Scientist: This site on a DUF1871 domain-containing protein from Planctomycetia mixes greasy and aromatic side chains with acidic ones, mostly on helices. How can a nanobody cover the first kind while satisfying the second?

The target is: MADLYEVVREAVHTKWDPIGIGESALELGEYDSYVSGLCNLLRSNPSEVEVFGYLWIVETDSLGLMGNRQATEQFAKWLRELVST

The starting nanobody is: QVQLVESGGGLVQPGGSLRLSCAASRSISNAIILGWYRQAPGKERESVASHIRGLEPYYADSVKGRFTISRDNAKNTVYLQMNSLKPEDTAVYYCTTMLSPEEGASWGQGTQVTVSS

The predicted pose of the binder on its target:
């Protein structure tokens, strides 16, 4: 079974990447400071809304972006499905 | 790190009401997630209600219209008003709070709610 931290770290940088850094995002570790908190939430059997809410706050408050609601909703769904099996 | 202490649980008849309280040791004014979870014997813990900063409160389908999450920032306290209680609401109820994305969630030790004749 893959390590949740490493799977989530890769996904945040390659599937979500809200700043849009692209191919270098993972190497730069731009979102590393959020990975542990996100994993902590995912282990709690959260609702999809809670996962979305976490990502939305990171995107709009911590990173100061306008936010891409559809993309962030899709990523939240993917993350919740990842840990639901 | 924040400490959370739940109270207000107890034994109540079907159709009754309870208000759960969750006292926090640090300010919750800027918390990104305030939530209530429950765990019935032999079942997985489930999200019941949550308030994400800037969004409308979320409720599980099984409790919509019956439960209300609220807060009093001056008292650092989160509430769960539970109305029209049913036997299937019987569980240990846990308060959770996430003050920042980097810090992760904190949890209380739980309060028992029993709905039975």
């Amino acid at each position: 079974m893959a390590d949740l931290y490493e799977v989530v770290r890769e996904a945040v940088h390659t599937k979500w990447d809200p700043i849009g850094i692209g191919e270098s995002a993972l190497e730069l570790g731009e979102y590393d400071s959020y990975v542990s908190g996100l994993c902590n939430l995912l282990r709690s059997n959260p609702s999809e809304v809670e996962v979305f809410g976490y990502l939305w706050i990171v995107e709009t408050d911590s990173l100061g972006l306008m936010g891409n609601r559809q993309a962030t909703e899709q990523f939240a769904k993917w993350l919740r499905e990842l840990v639901s099996t | 790190q924040v400490q959370l202490v739940e109270s207000g649980g107890g034994l109540v008849q079907p159709g009754g009401s309870l208000r759960l309280s969750c006292a926090a040791s640090r300010s919750i004014s800027n918390a990104i997630i305030l939530g209530w979870y429950r765990q019935a014997p032999g079942k997985e813990r489930e999200s019941v209600a949550s308030h994400i900063r800037g969004l409308e409160p979320y409720y599980a389908d099984s409790v919509k219209g019956r439960f209300t999450i609220s807060r009093d920032n001056a008292k650092n306290t989160v509430y769960l008003q539970m109305n029209s209680l049913k036997p299937e609401d019987t569980a240990v109820y846990y308060c959770t709070t996430m003050l920042s994305p980097e810090e992760g969630a904190s949890w209380g030790q739980g309060t028992q709610v029993t709905v039975s004749s």

Colleague: All complexes here are models, so every binding outcome is a prediction rather than a measurement. Numbering is sequential along each chain, with no antibody scheme. Initially, the binder's CDR1 lies against target Leu41, Tyr54 and Ile57, CDR2 spans target Ser47 to Asp61, and CDR3 reaches target Ser33, Tyr34, Asn40, Tyr54 and Val58. Framework residues hydrogen-bond to target Glu50 and Asn45.

Scientist: With that as the working design, what does Arg53Ala/Tyr58Asn/Glu102Thr do?

Colleague: It is expected to make little difference, so it isn't kept. In CDR2, position 53 loses its salt bridge to target Asp61, and position 58 lets go of target Ser47 while holding Val49. In CDR3, threonine rests against target Ser33 and Tyr34 as glutamate did. The swaps could be individually harmless or could offset one another.

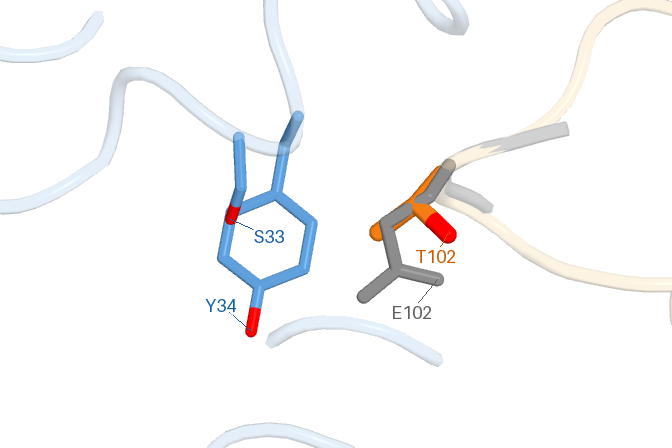
Glu102Thr beside target Ser33 and Tyr34, with the old side chain gray, the new one orange and target residues blue. Only one of the repeated predictions is pictured each time, with dashes for its possible hydrogen bonds; a bond that most other predictions lack is treated as absent in the text.

Scientist: What about Ile33Phe in CDR1?

Colleague: That is expected to hurt. Both side chains lie against target Leu41, and binder Ser50 even gains a hydrogen bond to target Glu50. The contacts don't explain the loss, though the ring may fit less well.

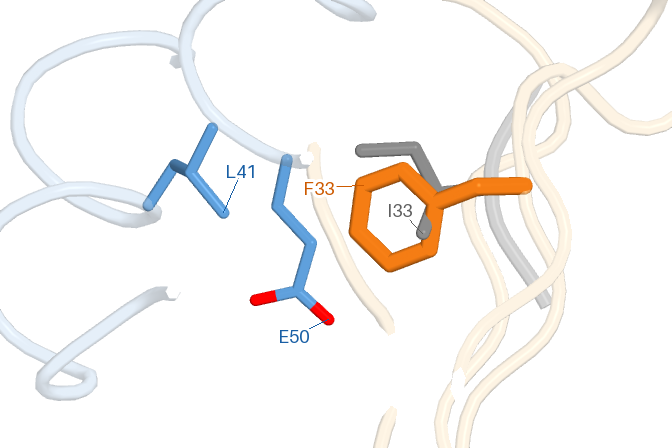
Ile33Phe with target Leu41 and Glu50.

Scientist: And Glu102Asp?

Colleague: The prediction is that it hurts. Glutamate nestles against target Ser33 and Tyr34, whereas aspartate only grazes them. It keeps the charge but apparently sacrifices useful contact.

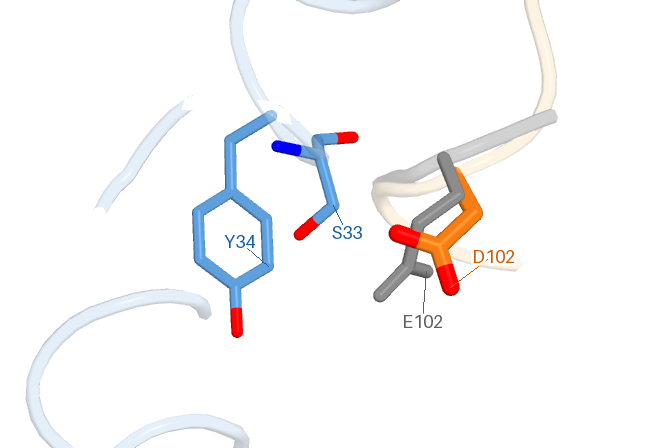
Glu102Asp with target Ser33 and Tyr34.

Scientist: How does Arg53Trp fare?

Colleague: No real change is expected, and the working design stands. The salt bridge to target Asp61 gives way to nonpolar contact with target Ile57, and binder Ser50 hydrogen-bonds to target Glu50. The salt bridge seems replaceable.

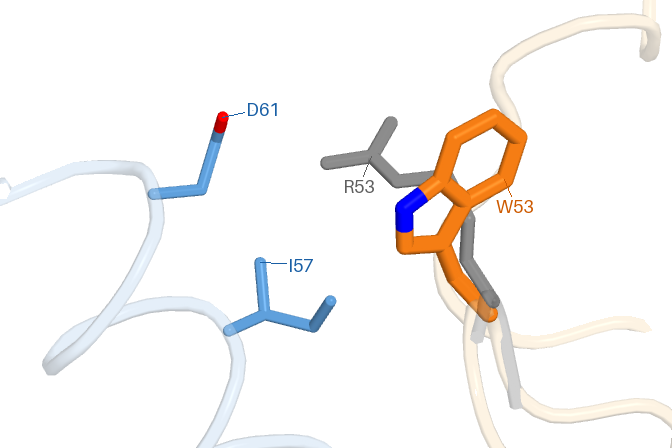
Arg53Trp with target Ile57 and Asp61.

Scientist: What happens with Glu103Ser in CDR3?

Colleague: It is expected to help, and this mutant becomes the working design. Glutamate has no lasting contact, and serine merely brushes target Gly37. The gain may come from removing a negative charge near an acidic target.

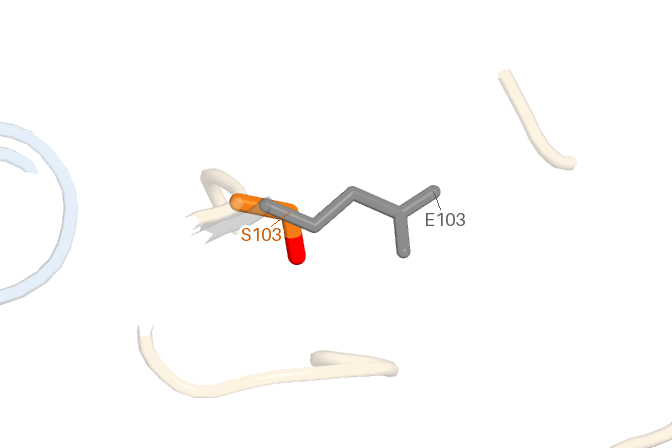
Glu103Ser, with no target residue near enough to draw.

Scientist: And Tyr58Ile on that background?

Colleague: Expect it to hurt badly. Tyrosine lies against target Ser47 and Val49, but with isoleucine the complex cannot be placed reliably, leaving no contacts to interpret. Perhaps branching near the backbone suits this CDR2 position poorly.

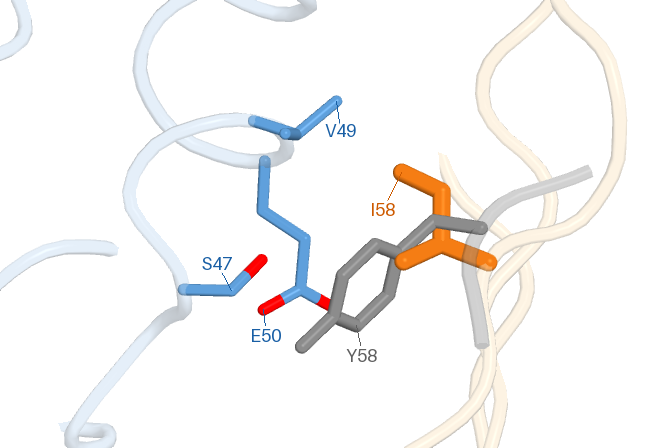
Tyr58Ile with target Ser47, Val49 and Glu50.

Scientist: What does Leu55Tyr do in CDR2?

Colleague: This swap is expected to hurt. Tyrosine keeps leucine's contact with target Phe52 and also touches and hydrogen-bonds to target Trp56, while binder Arg53 picks up target Ile57. Those additions leave the decline unexplained.

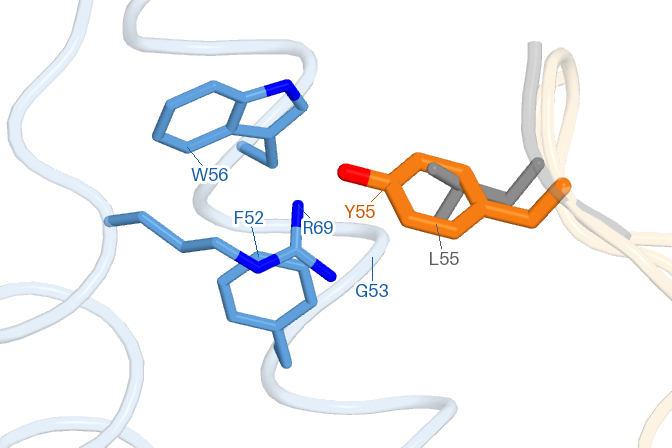
Leu55Tyr with target Phe52, Gly53, Trp56 and Arg69.

Scientist: How about Met98Trp in CDR3?

Colleague: It should hurt, by the prediction. Methionine sits against target Tyr54; tryptophan adds target Leu41 and Ser44, and binder residues 33, 50 and 53 gain contacts too. A rigid ring may crowd a space that flexible methionine fills comfortably.

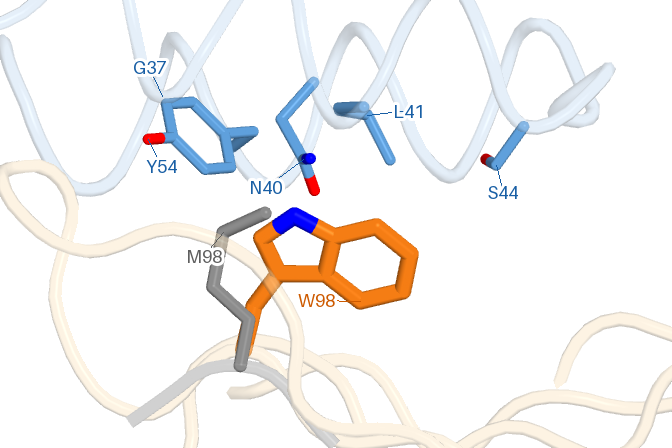
Met98Trp with target Gly37, Asn40, Leu41, Ser44 and Tyr54.

Scientist: What comes of Ser50Ala/Tyr58His/Glu102Arg?

Colleague: Together they are expected to help, and all three enter the working design. In CDR2, alanine sits against target Glu50 as serine did, and histidine holds target Val49 but loses Ser47. Arginine keeps glutamate's contact with target Ser33 and Tyr34 and adds hydrogen bonds to both. Those bonds and the positive charge are plausible contributors, but no swap can be credited alone.

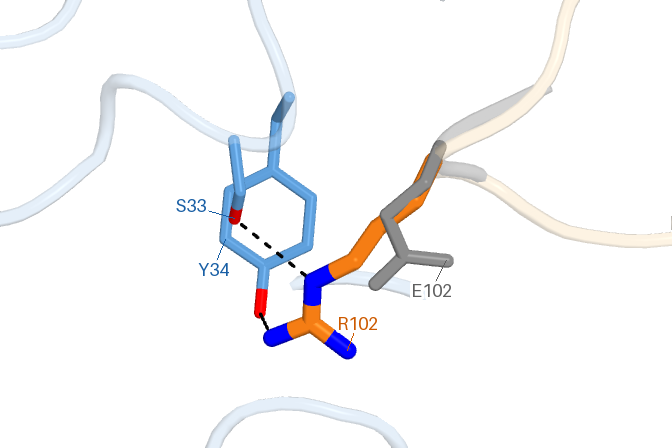
Glu102Arg with target Ser33 and Tyr34.

Scientist: And Leu55Tyr in this new setting?

Colleague: Again it is expected to hurt. Tyrosine touches and hydrogen-bonds to target Trp56, this time giving up leucine's contact with target Phe52. Both backgrounds suggest that the smaller, nonpolar leucine fits better.

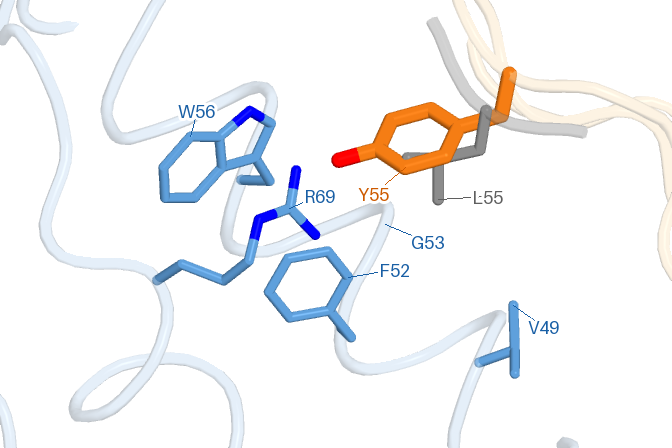
Leu55Tyr with target Val49, Phe52, Gly53, Trp56 and Arg69.

Scientist: What about Arg53Thr/Arg102Tyr/Ala105Asp?

Colleague: This mutant is expected to hurt a great deal. Threonine retains target Ile57 but loses the salt bridge to Asp61. Tyrosine touches target Ser33 and Tyr34 without arginine's hydrogen bonds. In CDR3, Asp105 loses the backbone hydrogen bond to target Asn40, and binder Pro101 leaves target Val58. The shift toward negative charge may also matter, but the causes can't be separated.

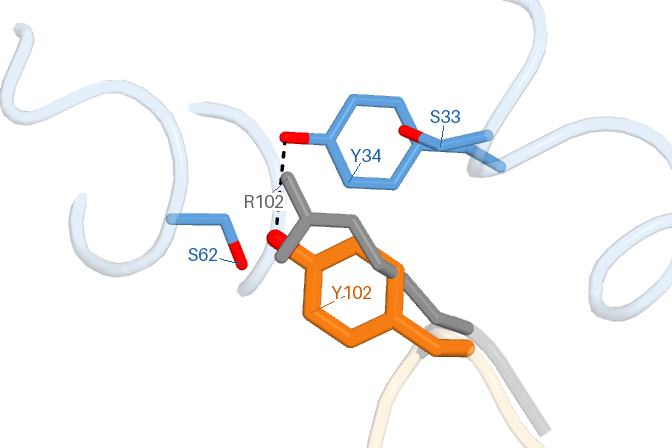
Arg102Tyr with target Ser33, Tyr34 and Ser62.

Scientist: And Ser103Gly?

Colleague: The expected effect is neutral, so serine stays. Either residue just skims target Gly37. That suggests the earlier gain came from removing glutamate rather than from serine's hydroxyl.

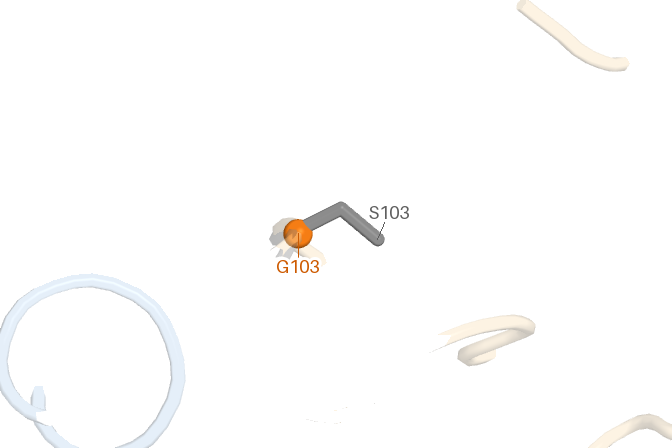
Ser103Gly, with no target residue within drawing range.

Scientist: How does Ile52Glu/Arg53Ile/Ser103Ala fare?

Colleague: It is expected to hurt severely. No dependable binding arrangement emerges, so the new contacts are unknown. Binder Ile52 in CDR2 normally covers target Val49, Glu50 and Gly53, and placing an acid beside Glu50 could be costly. That is only a suspicion, since positions 53 and 103 change too.

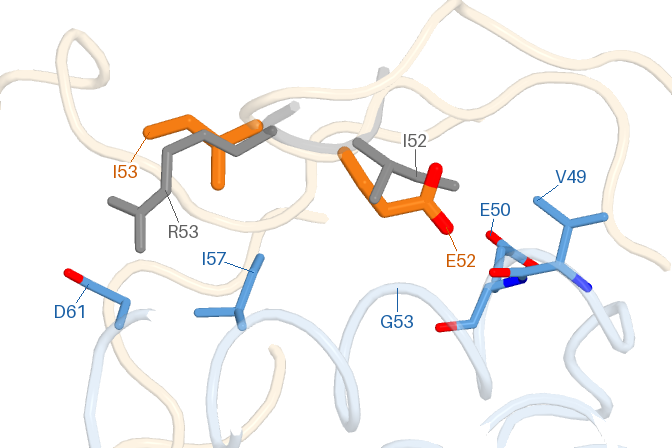
Ile52Glu/Arg53Ile with target Val49, Glu50, Gly53, Ile57 and Asp61.

Scientist: What does Ala105Met do?

Colleague: Methionine is expected to help, and it joins the working design. The backbone hydrogen bond to target Asn40 survives, and the longer side chain reaches target Leu41, a likely hydrophobic gain. Binder Ile33 and His58 also pick up target Glu50 and Ser47 respectively, while binder Ile32 and Pro101 lose target Tyr54 and Val58.

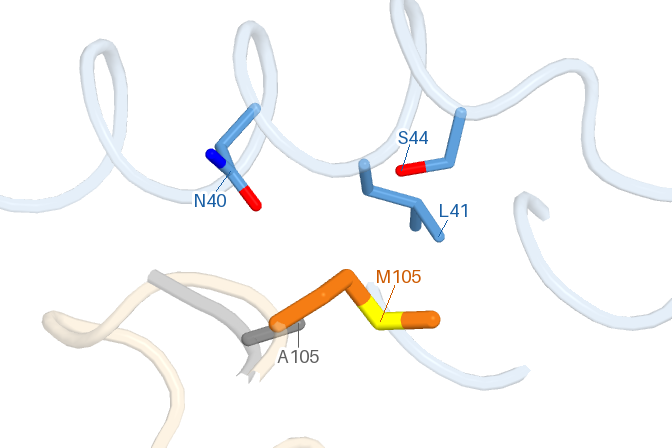
Ala105Met with target Asn40, Leu41 and Ser44.

Scientist: And Ala50Gly?

Colleague: That is expected to hurt greatly. Alanine's methyl rests on target Glu50, whereas glycine makes no consistent contact. Nearby contacts shuffle, with binder Ile33, Arg53 and His58 each losing one despite gains at His58 and Ile32. Glycine may leave a gap or loosen the backbone.

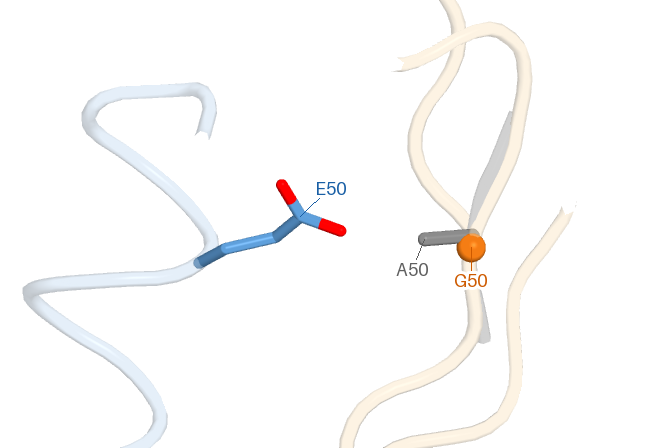
Ala50Gly with target Glu50.

Scientist: What about Ile33Val?

Colleague: Expect this to hurt substantially. Isoleucine spans target Leu41 and Glu50; valine loses the first and hardly reaches the second, and binder His58 slips off target Ser47. With phenylalanine also disfavored, this position seems to need a close match in size and shape.

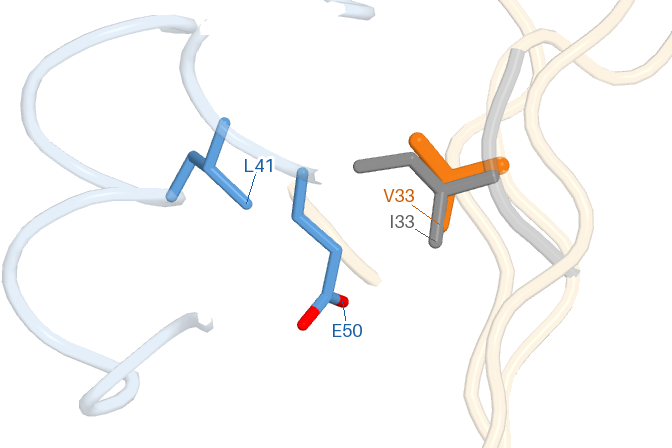
Ile33Val with target Leu41 and Glu50.

Scientist: How about Arg53Met?

Colleague: Predicted binding is about level, so arginine remains. Methionine keeps the contact with target Ile57 and drops the salt bridge to Asp61. As with tryptophan, that pairing appears dispensable, perhaps because water competes for the charges.

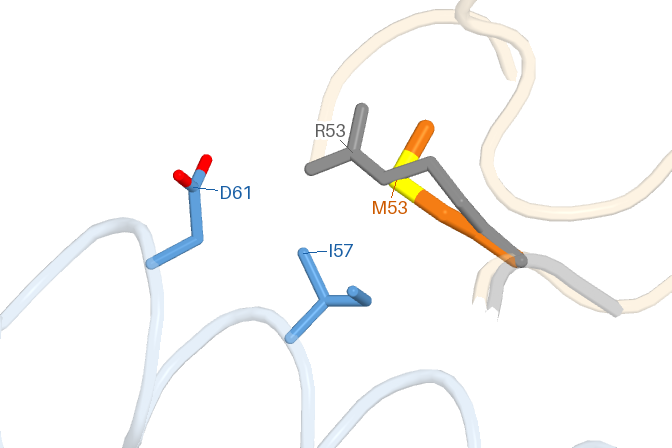
Arg53Met with target Ile57 and Asp61.

Scientist: And Ile52Phe?

Colleague: It is expected to hurt considerably. The ring touches the same target Val49, Glu50 and Gly53, but binder Ile33 loses target Glu50 and binder His58 loses target Ser47. Binder Ile32 and Leu55 gain target Tyr54 and Trp56, so the extra bulk may be shifting the whole fit.

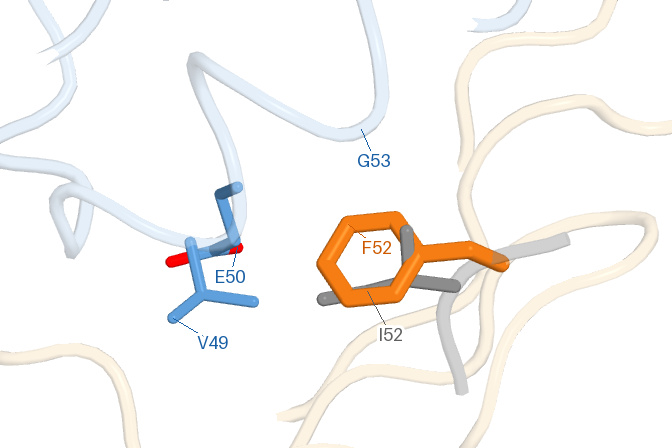
Ile52Phe with target Val49, Glu50 and Gly53.

Scientist: Which design comes out best overall?

Colleague: The one carrying Ser50Ala/Tyr58His/Glu102Arg/Glu103Ser/Ala105Met. It is predicted to bind far better than the start, with a confidently modelled interface.

Its sequence is: QVQLVESGGGLVQPGGSLRLSCAASRSISNAIILGWYRQAPGKERESVAAHIRGLEPHYADSVKGRFTISRDNAKNTVYLQMNSLKPEDTAVYYCTTMLSPRSGMSWGQGTQVTVSS

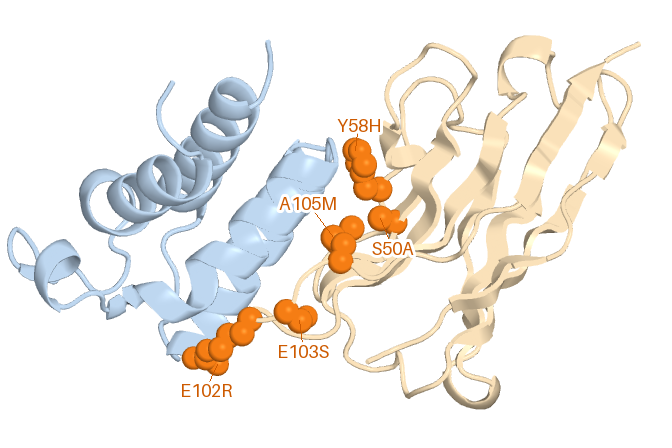
The whole final complex, with the target pale blue, the binder pale orange and side chains that differ from the start as orange spheres.

Scientist: So what does this target want from a binder?

Colleague: The predictions favor closely fitted nonpolar side chains: binder Ile33 and Met105 on target Leu41, Ile52 over target Val49 to Gly53, Leu55 on target Phe52, Met98 on target Tyr54, and a small Ala50 against target Glu50. Around these, binder Tyr37 and Ser47 hydrogen-bond to target Glu50, and the backbones of binder residues 45, 101 and 105 bond to target Asn45, Tyr54 and Asn40, although Tyr37, Ser47, Arg45 and Pro101 are never varied.

Hydrogen-bonding Arg102 by target Ser33 and Tyr34, and His58 by target Val49, are favored as part of a combination with Ala50. Binder position 103 does well small and uncharged, while 53 accepts arginine, methionine or tryptophan. The predictions argue against larger aromatics at binder positions 33, 52, 55 and 98, trimming 33 to valine or 50 to glycine, isoleucine at 58, aspartate at 102 and glutamate at 103.